Scientist: The target is a bacterial homogentisate 1,2-dioxygenase, with this sequence: MRRFVLGLALVLVGAGAQAEPAREAEPARQAQASPPPTGAPAAPVPAACTDFAWPLMREETWFAAPGLARVASGDTLRPEMPGAVLTLKPEAEVAFPVAPSRVPPPGSYGGVLRFPAPIRPGIHQVTLSDEAWIDVSQDGQTTRPPVDHTVNRDCPTLRKSLRYQFGTAPVIIEISGAKRDTIKIAVAPVE

The starting design is a 63-residue minibinder: QLSKEEKSEAYREYLAAFIEKRRENGGRSSDAEEREFVETLIKQFGFRPEAAEAHLRAVLAAN

Structure prediction before any mutation:
Amino acid sequence: MRRFVLGLALVLVGAGAQAEPAREAEPARQAQASPPPTGAPAAPVPAACTDFAWPLMREETWFAAPGLARVASGDTLRPEMPGAVLTLKPEAEVAFPVAPSRVPPPGSYGGVLRFPAPIRPGIHQVTLSDEAWIDVSQDGQTTRPPVDHTVNRDCPTLRKSLRYQFGTAPVIIEISGAKRDTIKIAVAPVE
Amino acid sequence: QLSKEEKSEAYREYLAAFIEKRRENGGRSSDAEEREFVETLIKQFGFRPEAAEAHLRAVLAAN
Repeated sequence: MRRFVLGLALVLVGAGAQAEPAREAEPARQAQASPPPTGAPAAPVPAACTDFAWPLMREETWFAAPGLARVASGDTLRPEMPGAVLTLKPEAEVAFPVAPSRVPPPGSYGGVLRFPAPIRPGIHQVTLSDEAWIDVSQDGQTTRPPVDHTVNRDCPTLRKSLRYQFGTAPVIIEISGAKRDTIKIAVAPVE
Repeated sequence: QLSKEEKSEAYREYLAAFIEKRRENGGRSSDAEEREFVETLIKQFGFRPEAAEAHLRAVLAAN
């Protein structure tokens, strides 16, 4: 008898007041450790933040969240919480798994964020709160170009978003050339 | 020359233009265009040579 299957079914029945384990159908749910409070007003999007090539409302919501997770360089982003504050190091102290595609400037900050293997191939967007160089690798040996990008120098909360084709291998995301020792970053499938 | 931030933006525009030109040409680029792409990444945008070659290979593999 499969304990896991019956246990999960009983959990659904026993937690039937929770109606649905809506992991796939509710895209904003993964940004938060628990469901957001019903009725909490969303912070207004600054007028300067409407000039991006694609919608970044999820990323704005995640970056504004009071409980945004803080992660260290080398950590793996949890898919259910796709945004984080990444702690960066002086560029010379970063153990980059793959050489950045450009030499990091002296005096800049960098770091590494890992993303779990996607279940299926697809376009993902990597979004930053501040200016930095982004490199992505899935083979642990080479970096790849983005397939699209958008930048907004006037938005106070988001700086840029780059789209990459991800395969089903774990993803290495490398940040270099940052001016400060933290940066907000989000990794999510395109909407 | 361009500032570091302007070079980063110019690189992304250059990359997008190269990809679009290939799309308009049935997914093809000449050997000369590909060599120019790699040289441009290295000389104008500060890429390491092996990274520039890897980025070209990734663009060529995409449809």

How does it sit?

Colleague: All structures and outcomes here are computed, with no experimental measurements behind them. The binder's first helix crosses the target's strands: Ser8 and Tyr11 pack on target Trp133, while Glu5 and Glu9 form salt bridges. Its loop residues Phe47 and Arg48 meet the target loop around Ser101, and its third helix rests on target Thr142 to Pro145.

Scientist: Would H55E be preferred over the starting design?

Colleague: No, it is predicted to bind far worse, with no reliable placement. Binder His55 hydrogen-bonds to target Thr143, including its backbone, and packs against Arg144 and Pro145. Glutamate probably cannot replace the ring's packing and hydrogen donation.

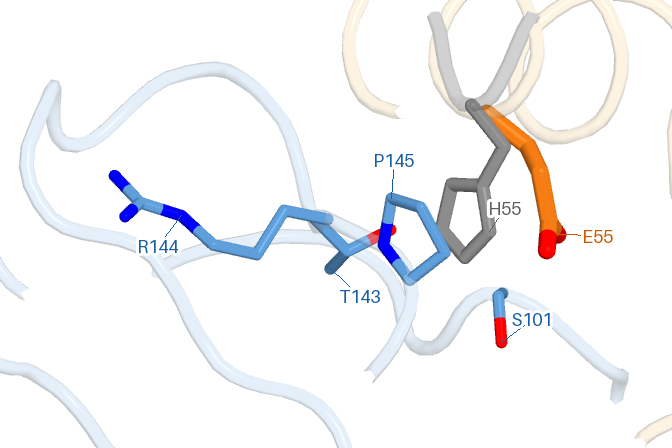
H55E overlaid on the earlier pose, with the old side chain gray, the new one orange, and target residues including Thr143, Arg144 and Pro145 blue. Only one of the repeated predictions is pictured each time, with dashes for its possible hydrogen bonds; the discussion ignores those that don't recur across predictions.

Scientist: Does E9R+F45I strengthen, weaken or preserve binding?

Colleague: It weakens it greatly, by this estimate, and the pose becomes uncertain. Binder Glu9 pairs with target Arg153, whereas Phe45 only grazes target Arg102. Charge reversal is the natural suspect, but the mutations aren't separated.

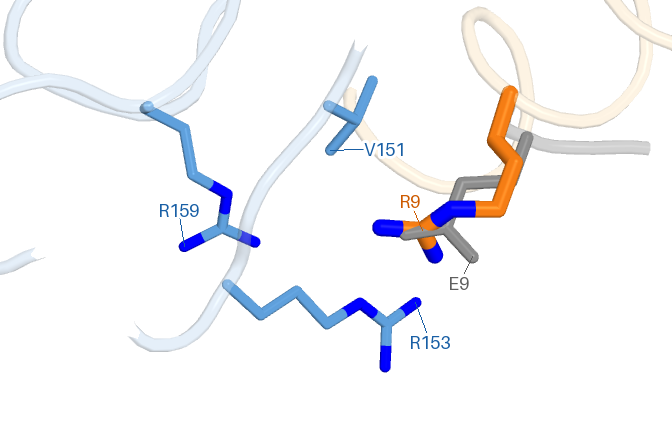
E9R on the earlier pose, near target Val151, Arg153 and Arg159.

Scientist: With F47H, should we expect improvement?

Colleague: No, expect a steep decline and no dependable pose. Binder Phe47 packs against target Ser101, Arg102 and Trp133. A smaller, more polar ring presumably suits that patch poorly.

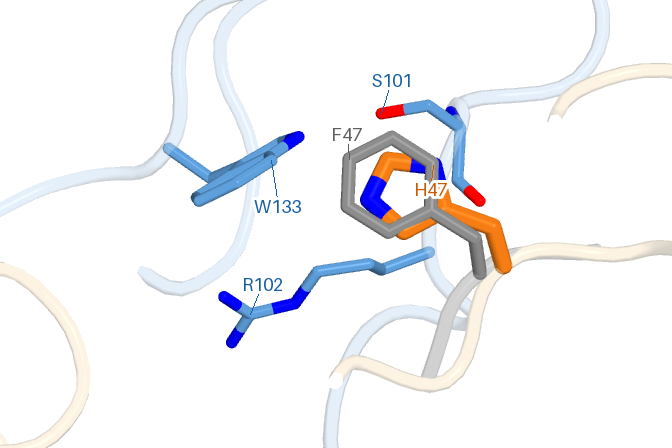
F47H on the earlier pose, beside target Ser101, Arg102 and Trp133.

Scientist: Would F47H+A51T beat the parent, our best design so far?

Colleague: No, predicted binding is far worse, with no settled placement. Threonine adds bulk where binder Ala51 meets target Ser101, but F47H is already damaging alone, so we learn only that A51T doesn't rescue it.

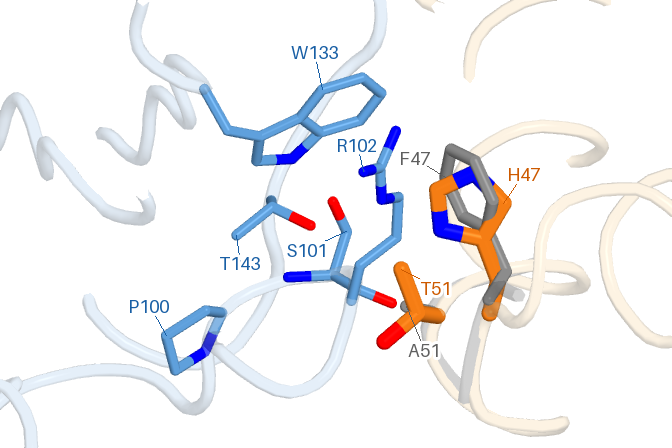
F47H+A51T on the earlier pose, near target Ser101, Trp133 and Thr143.

Scientist: What is your estimate for E9L+F47V?

Colleague: Much weaker binding, without a trustworthy pose. The binder gives up both the charge that pairs with target Arg153 and the ring against target Trp133. Either loss could be responsible.

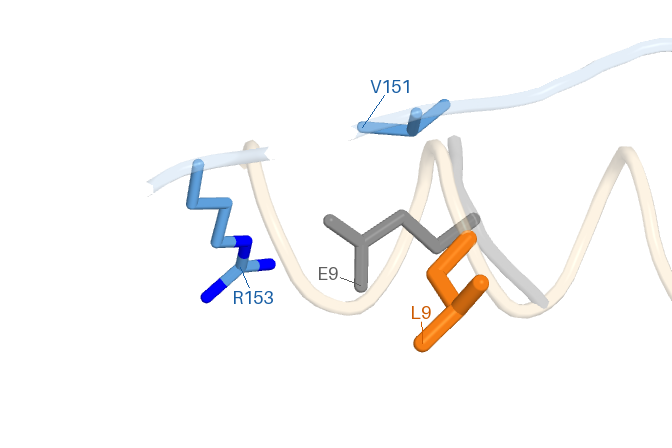
E9L on the earlier pose, beside target Val151 and Arg153.

Scientist: Should E13L+A54V improve the binder?

Colleague: No, expect a large decline, with its position unresolved. Binder Glu13 only brushes target His149, while Ala54 packs on target Thr142. Branched valine might crowd that contact, though this step doesn't isolate it.

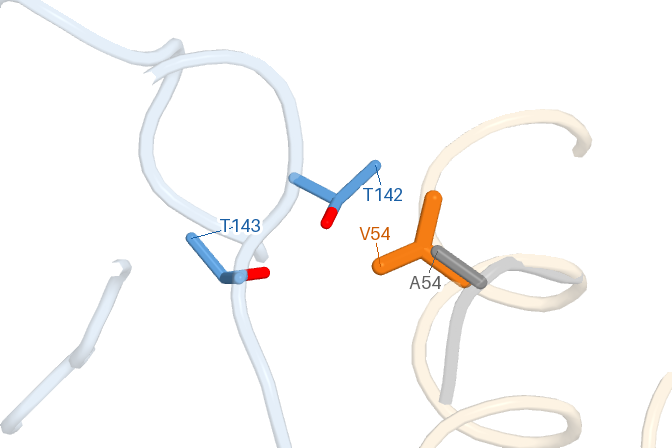
A54V on the earlier pose, beside target Thr142 and Thr143.

Scientist: Would A51G be preferred?

Colleague: No, the parent is predicted to bind far better, and the variant has no convincing pose. Glycine removes the methyl group resting on target Ser101 and may also loosen the binder's third helix.

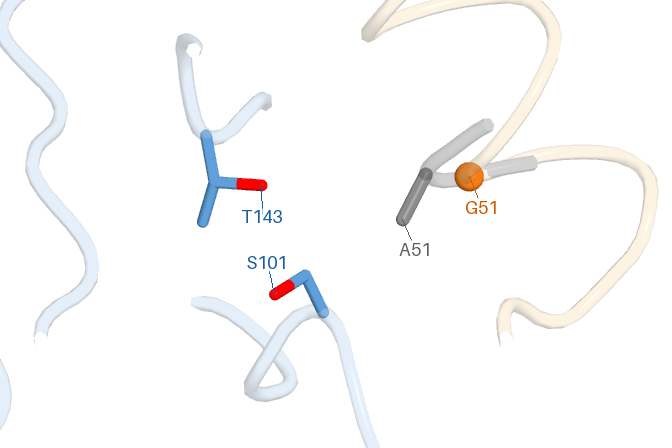
A51G on the earlier pose, near target Ser101 and Thr143.

Scientist: Does E6K strengthen, weaken or preserve binding?

Colleague: It roughly preserves it, by this estimate. Binder Glu6 hardly reaches target Arg153, and lysine makes no lasting contact, which may explain the tolerance. The parent stays.

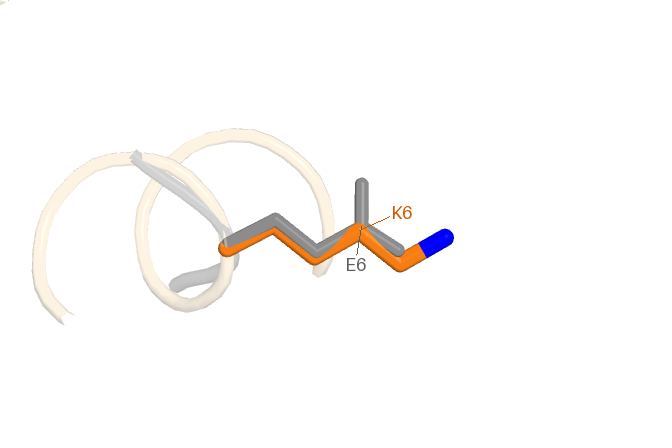
E6K with the old binder overlaid on the new pose, and no target residue close enough to show.

Scientist: If we introduce R57Y, should we expect improvement?

Colleague: No, expect a sharp decline and no reliable placement. Binder Arg57 only skims target Thr142, so the contacts don't explain this result.

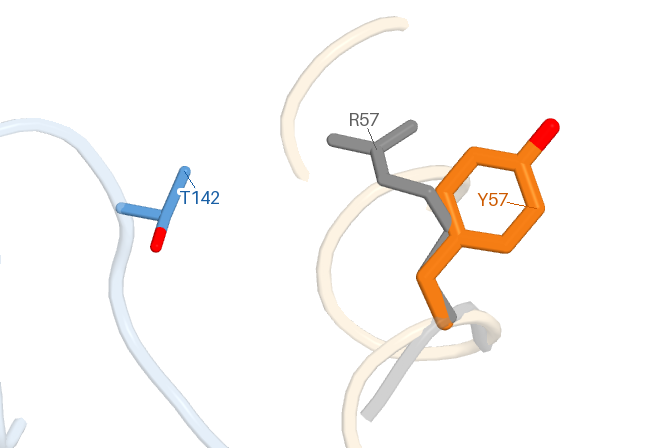
R57Y on the earlier pose, near target Thr142.

Scientist: Would S8K+A54I be preferred?

Colleague: No, it is predicted to bind far worse, with no clear pose. Binder Ser8 hydrogen-bonds to target Arg102 and packs on Trp133, so lysine would bring length and positive charge into basic surroundings. Isoleucine could also crowd target Thr142. I can't divide the blame.

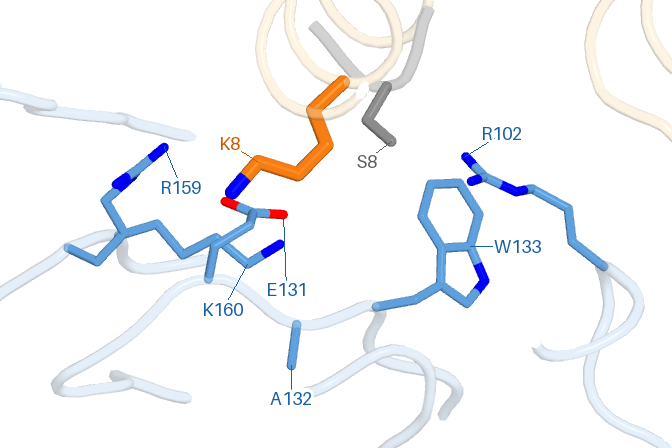
S8K on the earlier pose, among target Arg102, Trp133, Arg159 and Lys160.

Scientist: And your estimate for E9D?

Colleague: It strengthens predicted binding and becomes the parent. Glutamate's salt bridge with target Arg153 gives way to light contact with Val151 and Arg153. Aspartate keeps the negative charge on a shorter side chain, but these contacts don't explain the gain.

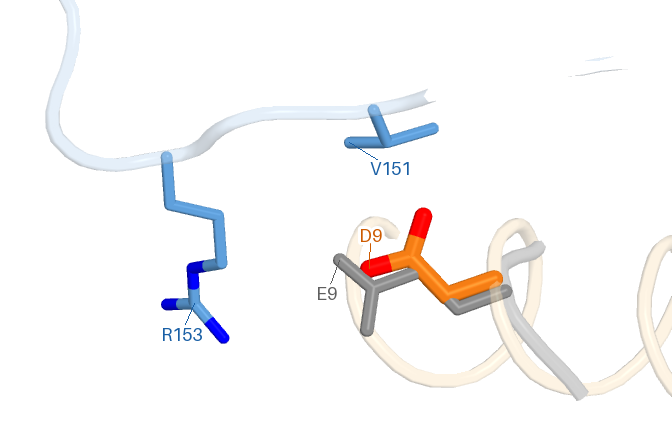
E9D beside target Val151 and Arg153.

Scientist: Should we expect K4S to improve on that?

Colleague: Yes, improvement is expected, and it is carried forward. Binder Lys4 packs on target Pro105; serine instead hydrogen-bonds to target Arg102, while binder Ser8 loses its bond to that arginine. Since one bond replaces another, shedding positive charge near Arg102 may be the benefit.

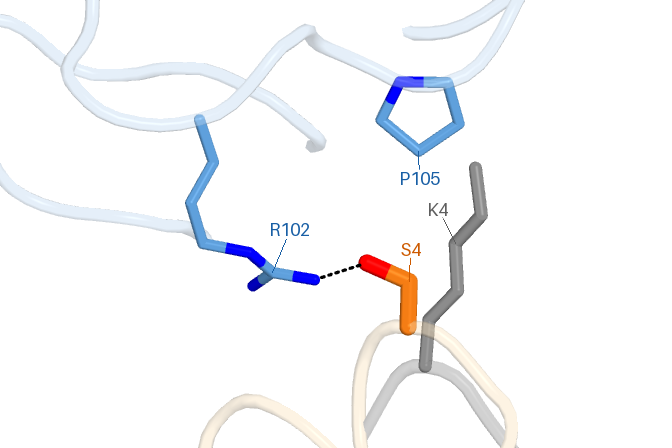
K4S near target Arg102 and Pro105.

Scientist: Would G46W be preferred over this parent?

Colleague: No, the parent is predicted to bind better. Binder Gly46 lightly touches target Ser101 to Val103. Trp46 gains a backbone hydrogen bond with Val103, but binder Phe45 loses its backbone bond to target Arg102, and Phe47 its packing there. Replacing flexible glycine may reshape the loop.

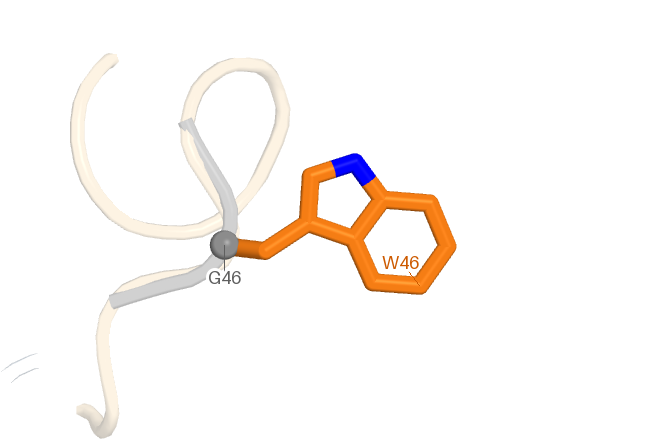
G46W with the old binder overlaid on the new pose, and no target residue close enough to show.

Scientist: Does R12L+L15F strengthen, weaken or preserve binding?

Colleague: It strengthens it greatly, by this estimate, giving a new parent. Binder Arg12 packs on target His149 but lies near the like charge of Lys160. Leucine keeps His149, adds target Leu162 and plausibly relieves repulsion. Phe15 retains Leu15's packing on target Pro145 but not Pro146.

Elsewhere, binder Ser8 gains hydrogen bonds to target Glu131 and Lys160, and Asp9 packs on target Val151. Binder Ser4 loses its bond to Arg102, and Glu5 its salt bridges to target Arg153 and Lys179. The helix seems to resettle, and the credit belongs to the pair.

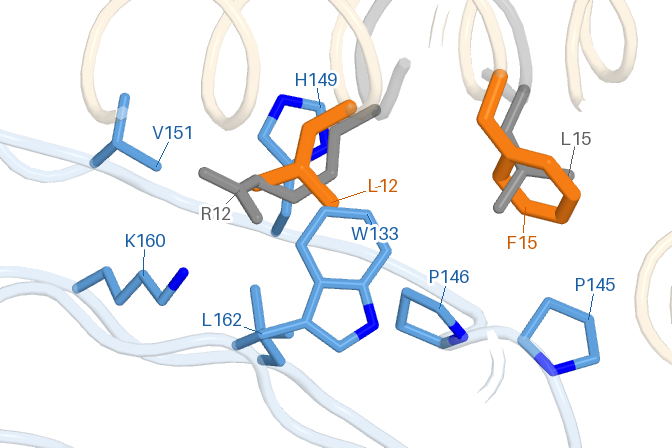
R12L+L15F near target Pro145, His149, Lys160 and Leu162.

Scientist: With E6H+F47Y, should we expect improvement?

Colleague: No, expect a decline. In this parent, binder Glu6 forms a salt bridge with target Arg153, which histidine reduces to packing. Tyr47 keeps Phe47's contacts with target Ser101 and Trp133 and adds Arg102. Binder Glu5 regains target Lys179, but Ser8 loses Lys160. The lost polar contacts may matter, though neither mutation is isolated.

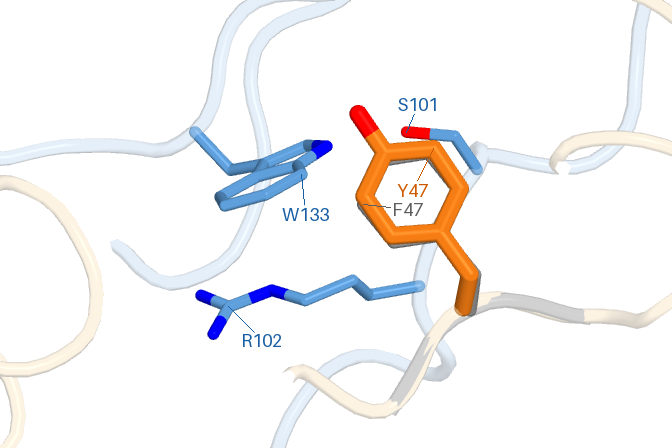
F47Y beside target Ser101, Arg102 and Trp133.

Scientist: Would F47K be preferred?

Colleague: No, predicted binding is far worse, and the pose is uncertain. Lysine replaces the ring on target Ser101 and Trp133 with a charged chain. Like F47H, this suggests the site wants a hydrophobic ring.

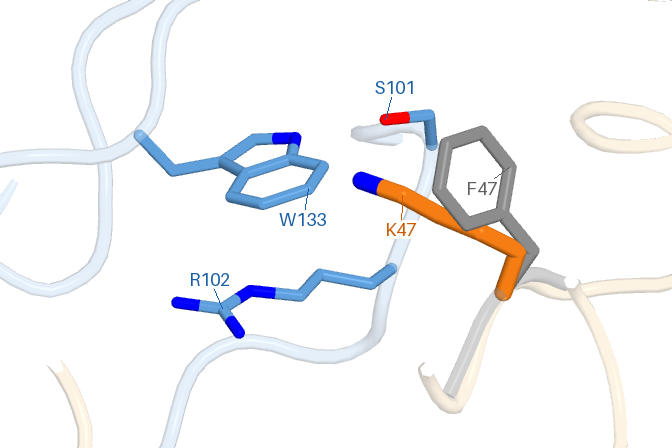
F47K on the earlier pose, beside target Ser101, Arg102 and Trp133.

Scientist: What is your estimate for R48L?

Colleague: Predicted binding is about unchanged, so the parent stays. Leucine loses arginine's packing on target Ala99 and Val103 and its hydrogen bond to the Pro100 backbone. The backbone-to-backbone bond with target Ser101 survives and may be what counts.

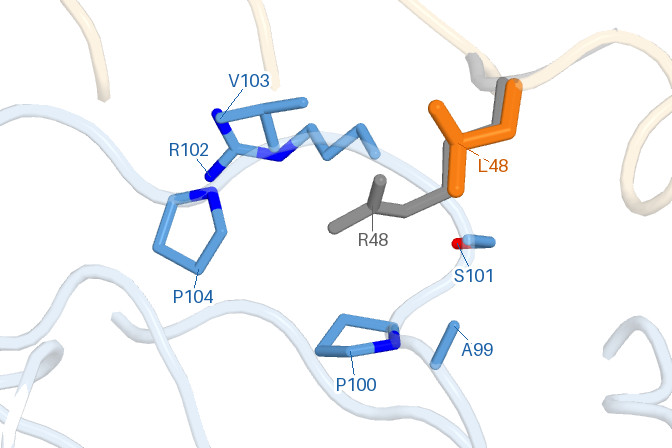
R48L along the target loop from Ala99 to Pro104.

Scientist: Which design comes out best?

Colleague: The one carrying K4S+E9D+R12L+L15F, predicted to bind far better than the start, with a confidently modelled interface: QLSSEEKSDAYLEYFAAFIEKRRENGGRSSDAEEREFVETLIKQFGFRPEAAEAHLRAVLAAN

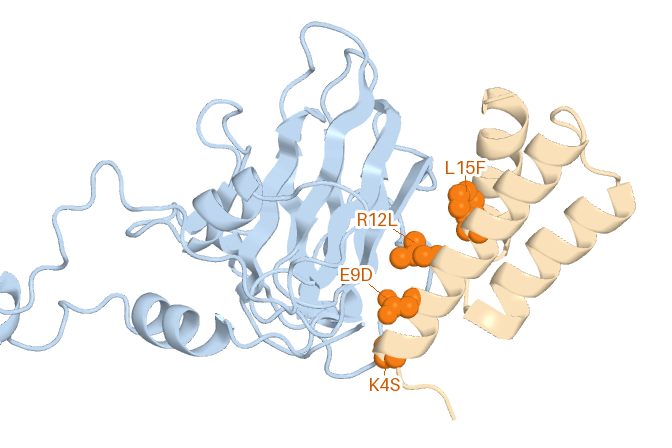
The final complex, with the target pale blue, the binder pale orange, and side chains that differ from the start as orange spheres.

Scientist: So what does this target want from a binder?

Colleague: The predictions favor keeping binder Phe47 against target Trp133, His55 against target Thr143 to Pro145, and Ala51 against target Ser101. At binder position 48, the backbone bond seems more important than the side chain.

On the binder's first helix, they favor serine at 4, and leucine at 12 together with phenylalanine at 15, covering target His149, Leu162 and Pro145. The best design also keeps Ser8 small and polar, and uses acidic Glu6 and Asp9 to pair with target Arg153, with Asp9 also reaching Arg159.

They argue against histidine or lysine at binder position 47, glutamate at 55, glycine at 51, tryptophan at 46 and tyrosine at 57. More tentatively, since the evidence comes from paired mutations, avoid extra bulk at 54 and positive charge at 8, 9 or 12, which face the target's basic patch.